# Nanobody substitutions against urease subunit gamma

The target is urease subunit gamma: MELTPREKDKLLLFTAALVAERRLARGLKLNYPESVALISAFIMEGARDGKSVASLMEEGRHVLTREQVMEGVPEMIPDIQVEATFPDGSKLVTVHNPII

The starting nanobody, numbered sequentially rather than by an antibody scheme: EVQLLESGGGLVQPGGSLRLSCAASGRTGGTKIMGWFRQAPGKGREFVATIFWSGVFTYYGDSVKGRFTISRDNSKNTAYLQMNSLRAEDTAVYYCAAARHYTADYYEEEFYDYWGQGTQVTVSS

Predicted structure:
């Protein structure tokens, strides 16, 4: 069965987020794709759970610390933008400086 | 901040089962890790189980492996501990704990930011 490009992107995102979480459990630092994926998954899942845009924008800045990512990664991610599905519709969530 | 409320404790016979619940409220986006510790009379807190935000990665203390199962439902911001094949040595106050940040030291109580009041589990003939 062949997946659409959108379906492939979602699978890659959530798979990378799981890899990232396992690496954190092992005490390993995340690379750029792992960091983006974990923060993005947090936003997408929070939206489906009915959290507000404002709450997700603030909480998204507390998913990862600088010490949990490889050197340079925080500066590679000035913001993360995710179109997320909320119970009342799709909305754009932007988290500025997600790794403080 | 986050408040944690445990429920489901009680008295049970050896070999029996109990299910504990821990409902998180308040700032619930800060529960990257949820877990359980226990304290028997006259002893320090012992790591029991922990579960990461995704619900996929779970970790257990050696004394409970194979008998206890931790799970979570993020839509309810609640963690559960299913305790099977209970033994007298499982008698303790069970505390729910949560951490705002991920850590590889999930078995150490000092890395948890929030604690419940505890629920008594007594396993007795």
């Amino acid at each position: 069965m062949e997946l659409t490009p959108r379906e492939k992107d979602k699978l890659l995102l959530f798979t990378a987020a799981l890899v990232a979480e396992r690496r954190l459990a092992r005490g390993l630092k995340l690379n750029y794709p792992e960091s983006v994926a974990l923060i993005s998954a947090f936003i997408m899942e929070g939206a489906r759970d009915g959290k507000s845009v404002a709450s997700l924008m603030e909480e998204g800045r507390h998913v990862l610390t600088r010490e949990q990512v490889m050197e340079g990664v925080p500066e590679m991610i000035p913001d993360i933008q995710v179109e997320a599905t909320f119970p009342d519709g799709s909305k754009l969530v932007t988290v500025h400086n997600p790794i403080i | 901040e986050v408040q944690l409320l445990e429920s489901g404790g009680g008295l049970v016979q050896p070999g029996g089962s109990l299910r504990l619940s821990c409902a998180a409220s308040g700032r619930t986006g800060g529960t990257k890790i949820m877990g359980w510790f226990r304290q028997a009379p006259g002893k320090g807190r012992e790591f029991v189980a922990t579960i990461f935000w995704s619900g996929v990665f779970t970790y257990y203390g050696d004394s409970v492996k194979g008998r206890f199962t931790i799970s979570r439902d993020n839509s309810k911001n609640t963690a559960y501990l299913q305790m099977n094949s209970l033994r007298a040595e499982d008698t303790a106050v069970y505390y729910c704990a949560a951490a705002r940040h991920y850590t590889a030291d999930y078995y150490e109580e000092e890395f948890y930011d929030y604690w419940g009041q505890g629920t008594q589990v007594t396993v007795s003939s």

All structures and binding effects described here are computed predictions, not measurements.

## 1. Ala104 to Ser

Let's talk about Ala104 to Ser, in the binder's CDR3. It is predicted to help binding greatly, and the mutant becomes the template.

Like alanine, serine only grazes target Leu24, Ala25, Arg26 and Gly27, so the local contacts do not explain the gain. The differences appear in CDR1 and may contribute: binder Arg27 now packs and forms a salt bridge with target Glu59, and binder Thr28 rests against target Lys51.

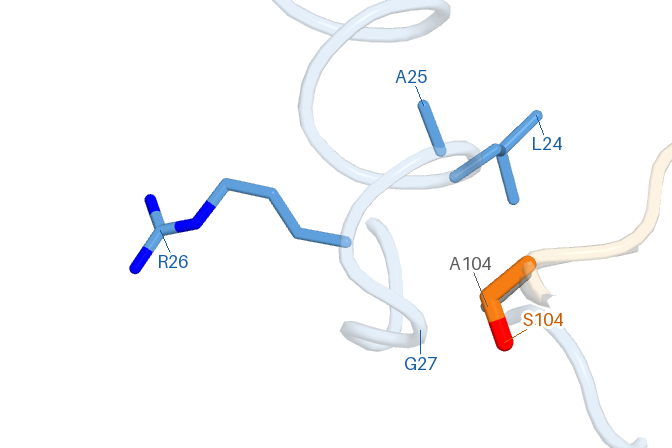
Ala104 to Ser, with the old side chain gray, the new one orange, and target Leu24, Ala25, Arg26 and Gly27 blue. Each close-up shows one of several predicted models, with close polar atoms joined by dashes; some don't hold up in repeat predictions, and the text doesn't count them.

## 2. Arg27 to Tyr, Gly29 to Leu, Val56 to Trp

Given these substitutions in CDR1 and CDR2, the mutant is expected to fall far short of the template.

In the template, binder Arg27 pairs with target Glu59, binder Gly29 skims target Phe42 and Glu59, and binder Val56 lies against target Leu18. The mutant cannot be placed reliably, so its contacts are unknown. Either the lost charge or the added bulk could be responsible.

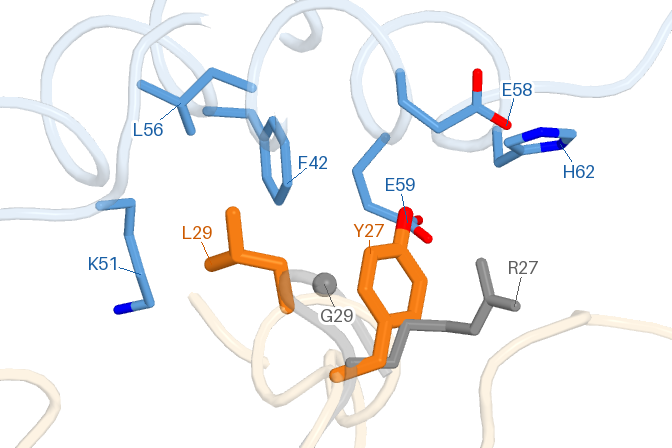
Arg27 to Tyr and Gly29 to Leu, overlaid on the template's pose near target Phe42 and Glu59.

## 3. Arg100 to Tyr, Tyr102 to Gly

This CDR3 mutant loses much of its predicted affinity.

Binder Arg100 normally makes a salt bridge to target Glu59 and a hydrogen bond to target His62. Binder Tyr102 hydrogen-bonds to target Glu21, packs against target Leu24 and Leu38, and bonds through its backbone to target Gln68. No dependable pose emerges, plausibly because a charge pair and a well-packed ring disappear together.

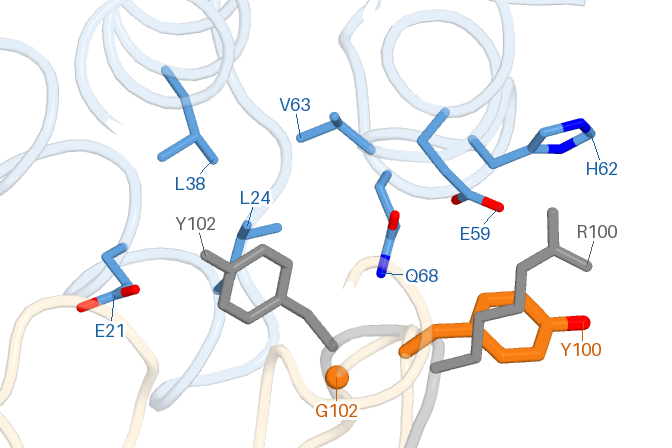
Arg100 to Tyr and Tyr102 to Gly, overlaid on the template's pose near target Glu21, Leu24, Glu59 and His62.

## 4. Thr103 to Arg, Ser104 to Tyr

Consider Thr103 to Arg with Ser104 to Tyr, both in CDR3. The pair is predicted to hurt binding badly.

Binder Arg103 only brushes target Leu24, as threonine does. Binder Tyr104 gains packing against target Ala25 and Gly27, but binder Thr28 loses its hydrogen bond and packing with target Ser55. The larger side chains may shift how the binder sits, though neither can be singled out.

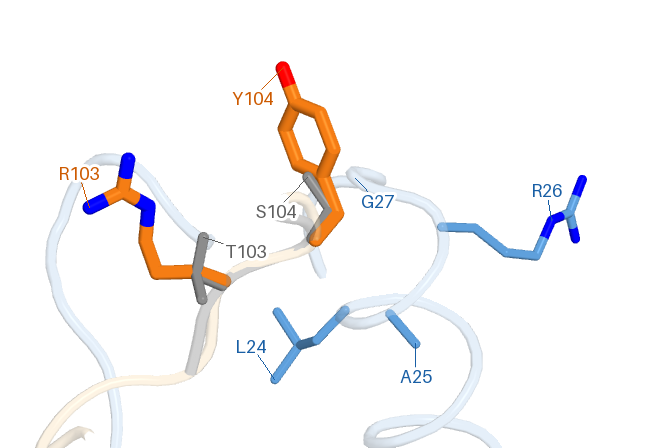
Thr103 to Arg and Ser104 to Tyr beside target Leu24, Ala25, Arg26 and Gly27.

## 5. Phe52 to Tyr, Tyr102 to Gly

With these two substitutions, the mutant is expected to bind far more weakly than the template.

Binder Phe52, in CDR2, lies against target Glu21 and Ala25, and binder Tyr102 meets the same glutamate. The mutant adds a hydroxyl to one ring and deletes the other, and its position becomes uncertain. Disturbed packing around target Glu21 is a likely cause.

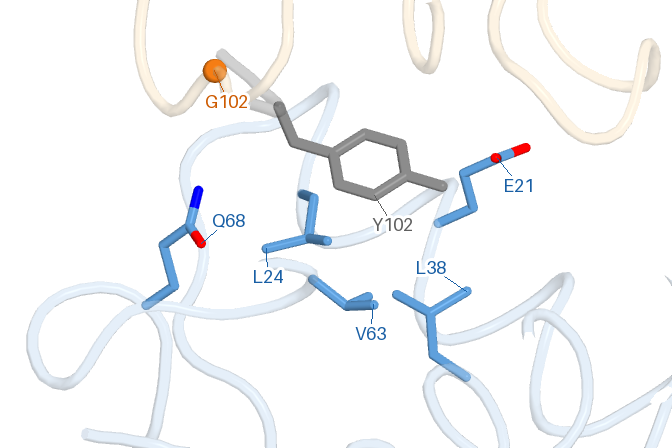
Tyr102 to Gly, overlaid on the template's pose near target Glu21, Leu24, Leu38 and Gln68.

## 6. Lys32 to Glu, Arg100 to Lys

This double mutant suffers a large loss of computed affinity.

Binder Lys32, in CDR1, rests on target Phe42 and Val63, a nonpolar patch that probably suits a carboxylate poorly. Lysine at binder position 100 keeps the charge but may not reproduce arginine's bonds to target Glu59 and His62. Without a trustworthy pose, both explanations remain inferences.

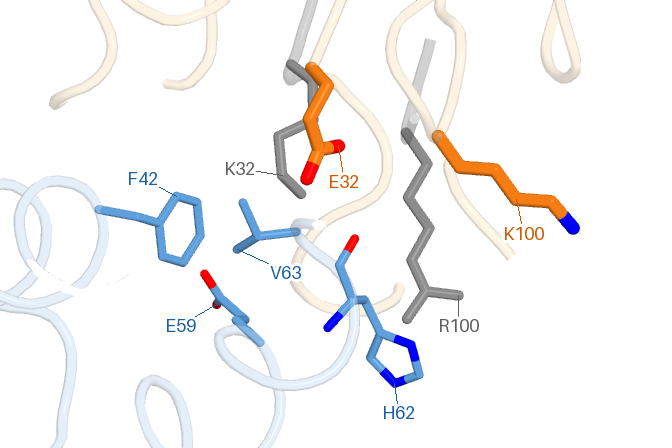
Lys32 to Glu and Arg100 to Lys beside target Phe42, Glu59, His62 and Val63.

## 7. Trp53 to Leu, Thr103 to Met

Take Trp53 to Leu in CDR2 with Thr103 to Met in CDR3. Together they are predicted to weaken binding sharply.

Binder Trp53 spans target Ala41, Phe42 and Glu45, and its backbone hydrogen-bonds to target Glu21. Leucine retains only the Phe42 contact, suggesting it is too small for this helix face. Binder Met103 merely grazes the target, and the hydrogen bond from binder Thr28 to target Ser55 is lost.

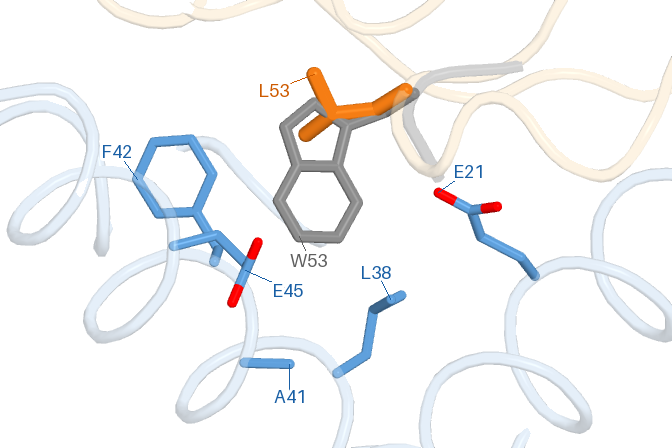
Trp53 to Leu beside target Glu21, Leu38, Ala41, Phe42 and Glu45.

## 8. Tyr102 to Arg

Given Tyr102 to Arg alone, the mutant is expected to trail the template by a wide margin.

Arginine could in principle pair with target Glu21, yet no convincing bound arrangement is found. Tyrosine offers that glutamate a hydrogen bond while laying a flat ring against target Leu24 and Leu38. A flexible, charged side chain apparently cannot do both jobs.

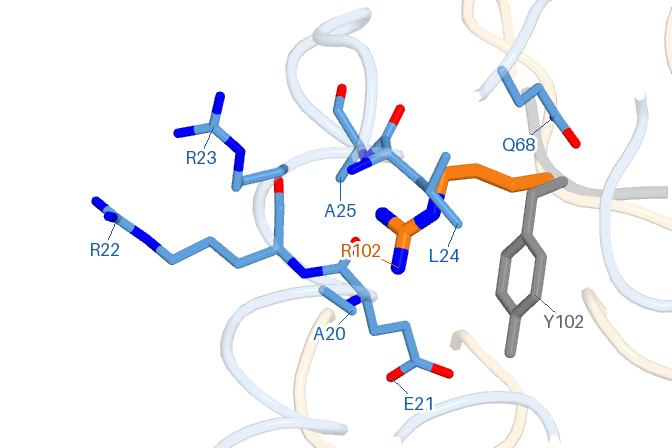
Tyr102 to Arg, overlaid on the template's pose near target Glu21, Leu24 and Gln68.

## 9. Phe57 to Leu, Tyr102 to Leu

The double leucine mutant loses a great deal of modelled affinity.

Binder Phe57, in CDR2, covers target Leu18, Glu21 and Arg22 along one helix. Leucine is hydrophobic, but it lacks a ring's broad face and, at position 102, the hydroxyl for target Glu21. Either loss might explain why the mutant has no well-defined pose.

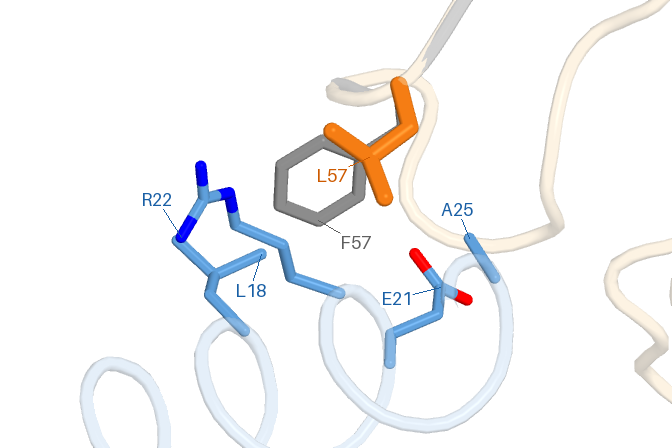
Phe57 to Leu, overlaid on the template's pose near target Leu18, Glu21 and Arg22.

## 10. Trp53 to Tyr

Let's turn to Trp53 to Tyr. It is predicted to hurt binding severely.

Tyrosine keeps the backbone hydrogen bond to target Glu21 but gives up the packing on target Ala41, Phe42 and Glu45. Binder Arg27 also releases target Glu59, and binder Thr28 loses its hydrogen bond to target Ser55. Aromatic character alone seems insufficient here, and the site probably needs the larger indole.

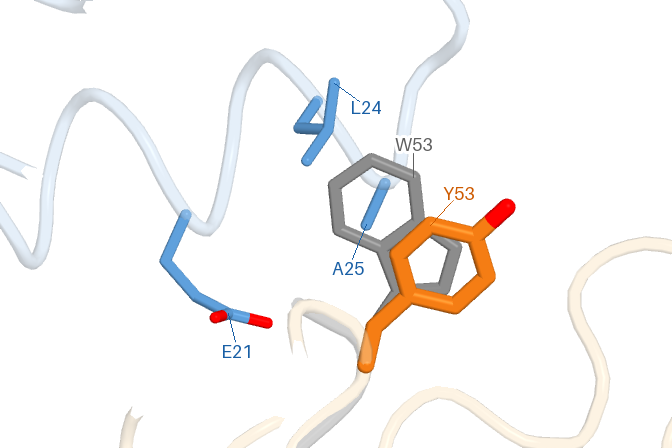
Trp53 to Tyr, with the template overlaid on the mutant's pose, near target Glu21, Leu24 and Ala25.

## 11. Gly30 to Phe, Phe57 to Trp, Ala99 to Gly

Given these substitutions, one in each CDR, the mutant is expected to surpass the template, and it takes over that role.

Binder Phe30 reaches target His62, where glycine makes no lasting contact. Binder Trp57 keeps the packing on target Leu18, Glu21 and Arg22 and adds a hydrogen bond to the Leu18 backbone, which phenylalanine's ring cannot donate. Binder position 99 has no stable contact before or after.

Elsewhere, binder Thr28 trades packing for a hydrogen bond with target Lys51, binder Lys32 bonds to the backbone of target His62, and binder Arg27 leaves target Glu59. The new rings plausibly drive the gain, but neither is tested alone.

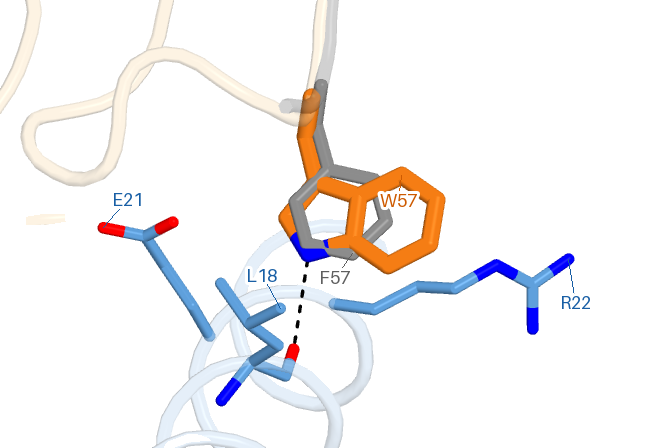
Phe57 to Trp beside target Leu18, Glu21 and Arg22.

## 12. Thr31 to Ile, Lys32 to Leu

This CDR1 mutant gains predicted affinity and becomes the template.

Binder Leu32 gives up lysine's hydrogen bond to the backbone of target His62 but packs against target Phe42 as well as Val63, probably a better match for that nonpolar patch. Binder Phe30 extends onto target Glu58 and Glu59, while binder Thr28 loses its bond to target Lys51. Neither residue at binder position 31 holds a contact, though an indirect contribution is possible.

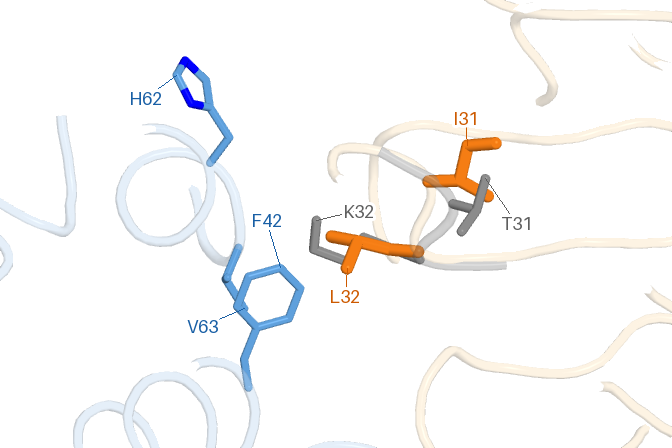
Thr31 to Ile and Lys32 to Leu beside target Phe42, His62 and Val63.

## 13. Gly29 to Asn, Ser104 to Leu

Consider Gly29 to Asn with Ser104 to Leu. The combination is predicted to damage binding heavily.

Both template residues touch the target only lightly: binder Gly29 near target Phe42, Lys51 and Glu59, and binder Ser104 along target Leu24 through Gly27. The mutant has no reliable placement, and these faint contacts do not explain why. CDR1 may depend on glycine's backbone freedom.

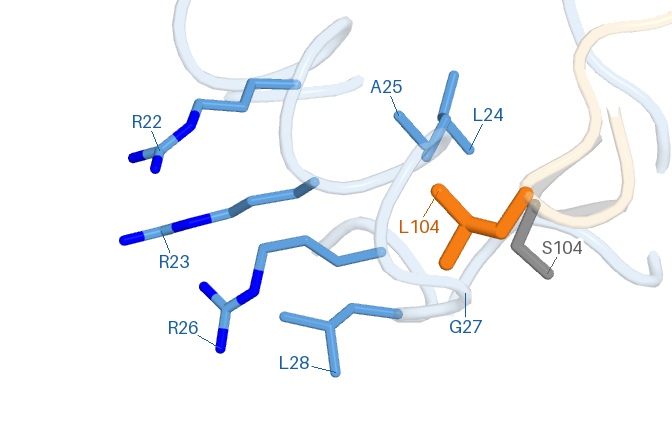
Ser104 to Leu, overlaid on the template's pose near target Leu24, Ala25, Arg26 and Gly27.

## 14. Phe30 to Asp, Ser54 to Ala, Trp57 to Arg

With these three substitutions, the mutant is expected to fall far below the template.

Its pose is unresolved, but the old contacts suggest reasons. Binder Asp30 would put an acid beside target Glu58 and Glu59. Binder Ala54, in CDR2, lacks the hydroxyl that bonds to target Glu21. Binder Arg57 would replace a packed ring with a positive charge next to target Arg22.

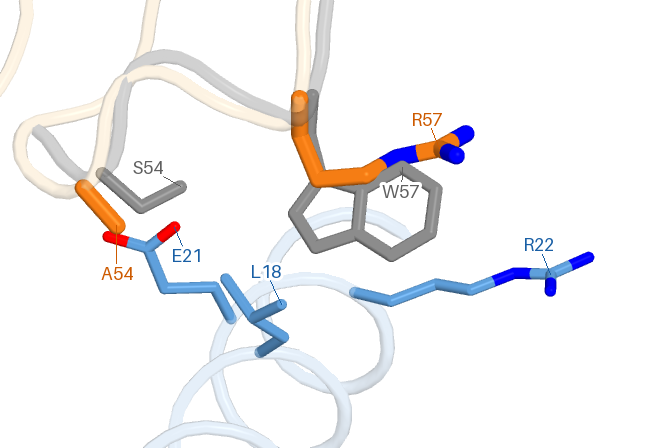
Ser54 to Ala and Trp57 to Arg beside target Leu18, Glu21 and Arg22.

## 15. Ser104 to Lys

The Ser104 to Lys mutant keeps about the same predicted affinity, and the template retains serine.

Lysine settles against target Gly27, where serine only skims the surface. This peripheral position appears to tolerate a long, charged side chain without profiting from the closer contact.

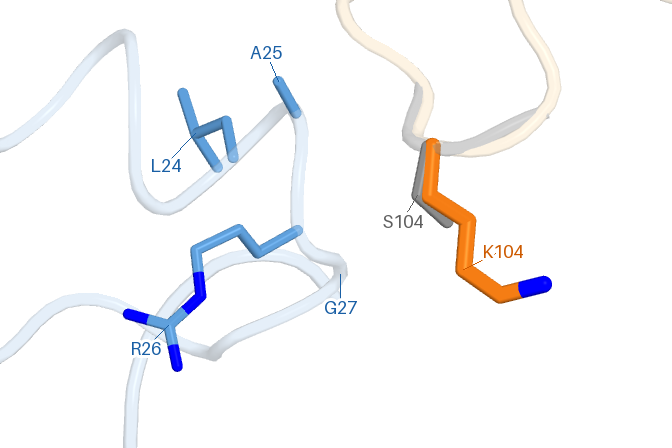
Ser104 to Lys beside target Leu24, Ala25, Arg26 and Gly27.

## 16. Phe52 to Lys, Trp57 to Asp, Tyr102 to Phe

Take these CDR2 and CDR3 substitutions together. They are predicted to hurt binding greatly.

Charges replace the binder rings that cover target Leu18, Glu21, Arg22 and Ala25, and binder Phe102 has no hydroxyl to offer target Glu21. The mutant cannot be positioned with confidence, and any of these changes could contribute.

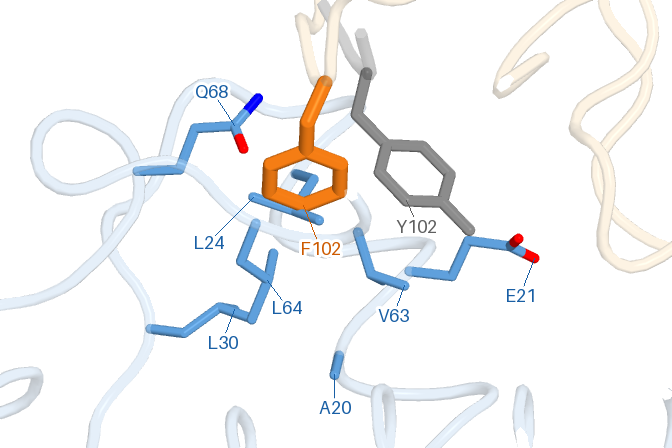
Tyr102 to Phe, overlaid on the template's pose near target Glu21, Leu24 and Gln68.

## What the predictions favor

The best design is mutant 12, predicted to bind far better than the starting nanobody. It carries Gly30 to Phe, Thr31 to Ile, Lys32 to Leu, Phe57 to Trp, Ala99 to Gly and Ala104 to Ser.

Its sequence: EVQLLESGGGLVQPGGSLRLSCAASGRTGFILIMGWFRQAPGKGREFVATIFWSGVWTYYGDSVKGRFTISRDNSKNTAYLQMNSLRAEDTAVYYCAAGRHYTSDYYEEEFYDYWGQGTQVTVSS

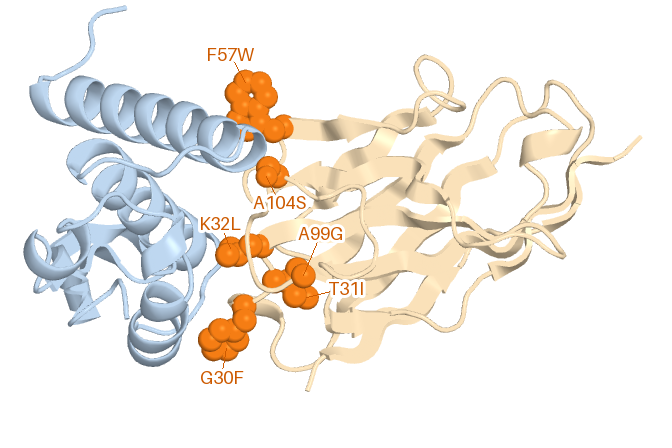
The final complex, with the target pale blue, the binder pale orange and the substituted side chains as orange spheres.

The predictions favor a binder that surrounds target Glu21 with rings and neutral hydrogen-bond donors, here Phe52, Trp53, Ser54, Trp57 and Tyr102. Single substitutions make the clearest case for binder Trp53, which covers target Ala41, Phe42 and Glu45, and for binder Tyr102, which combines hydrogen bonding with nonpolar packing. Binder Val56 and Tyr59 extend the coverage along target Leu18 and Ala25.

In CDR1, the favored design sets Phe30 against target Glu58, Glu59 and His62, and Leu32 against target Phe42 and Val63, although both arrive with other substitutions. Binder Arg27 forms a salt bridge with target Glu58. At binder position 104, serine is strongly preferred to alanine, and lysine does about as well as serine.

The predictions argue against shrinking binder Trp53 or replacing Tyr102. More tentatively, since the evidence comes from combined substitutions, they disfavor enlarging binder Gly29, replacing Arg100, placing acids at positions 30 and 32, and exchanging the rings at 52 and 57 for charged side chains.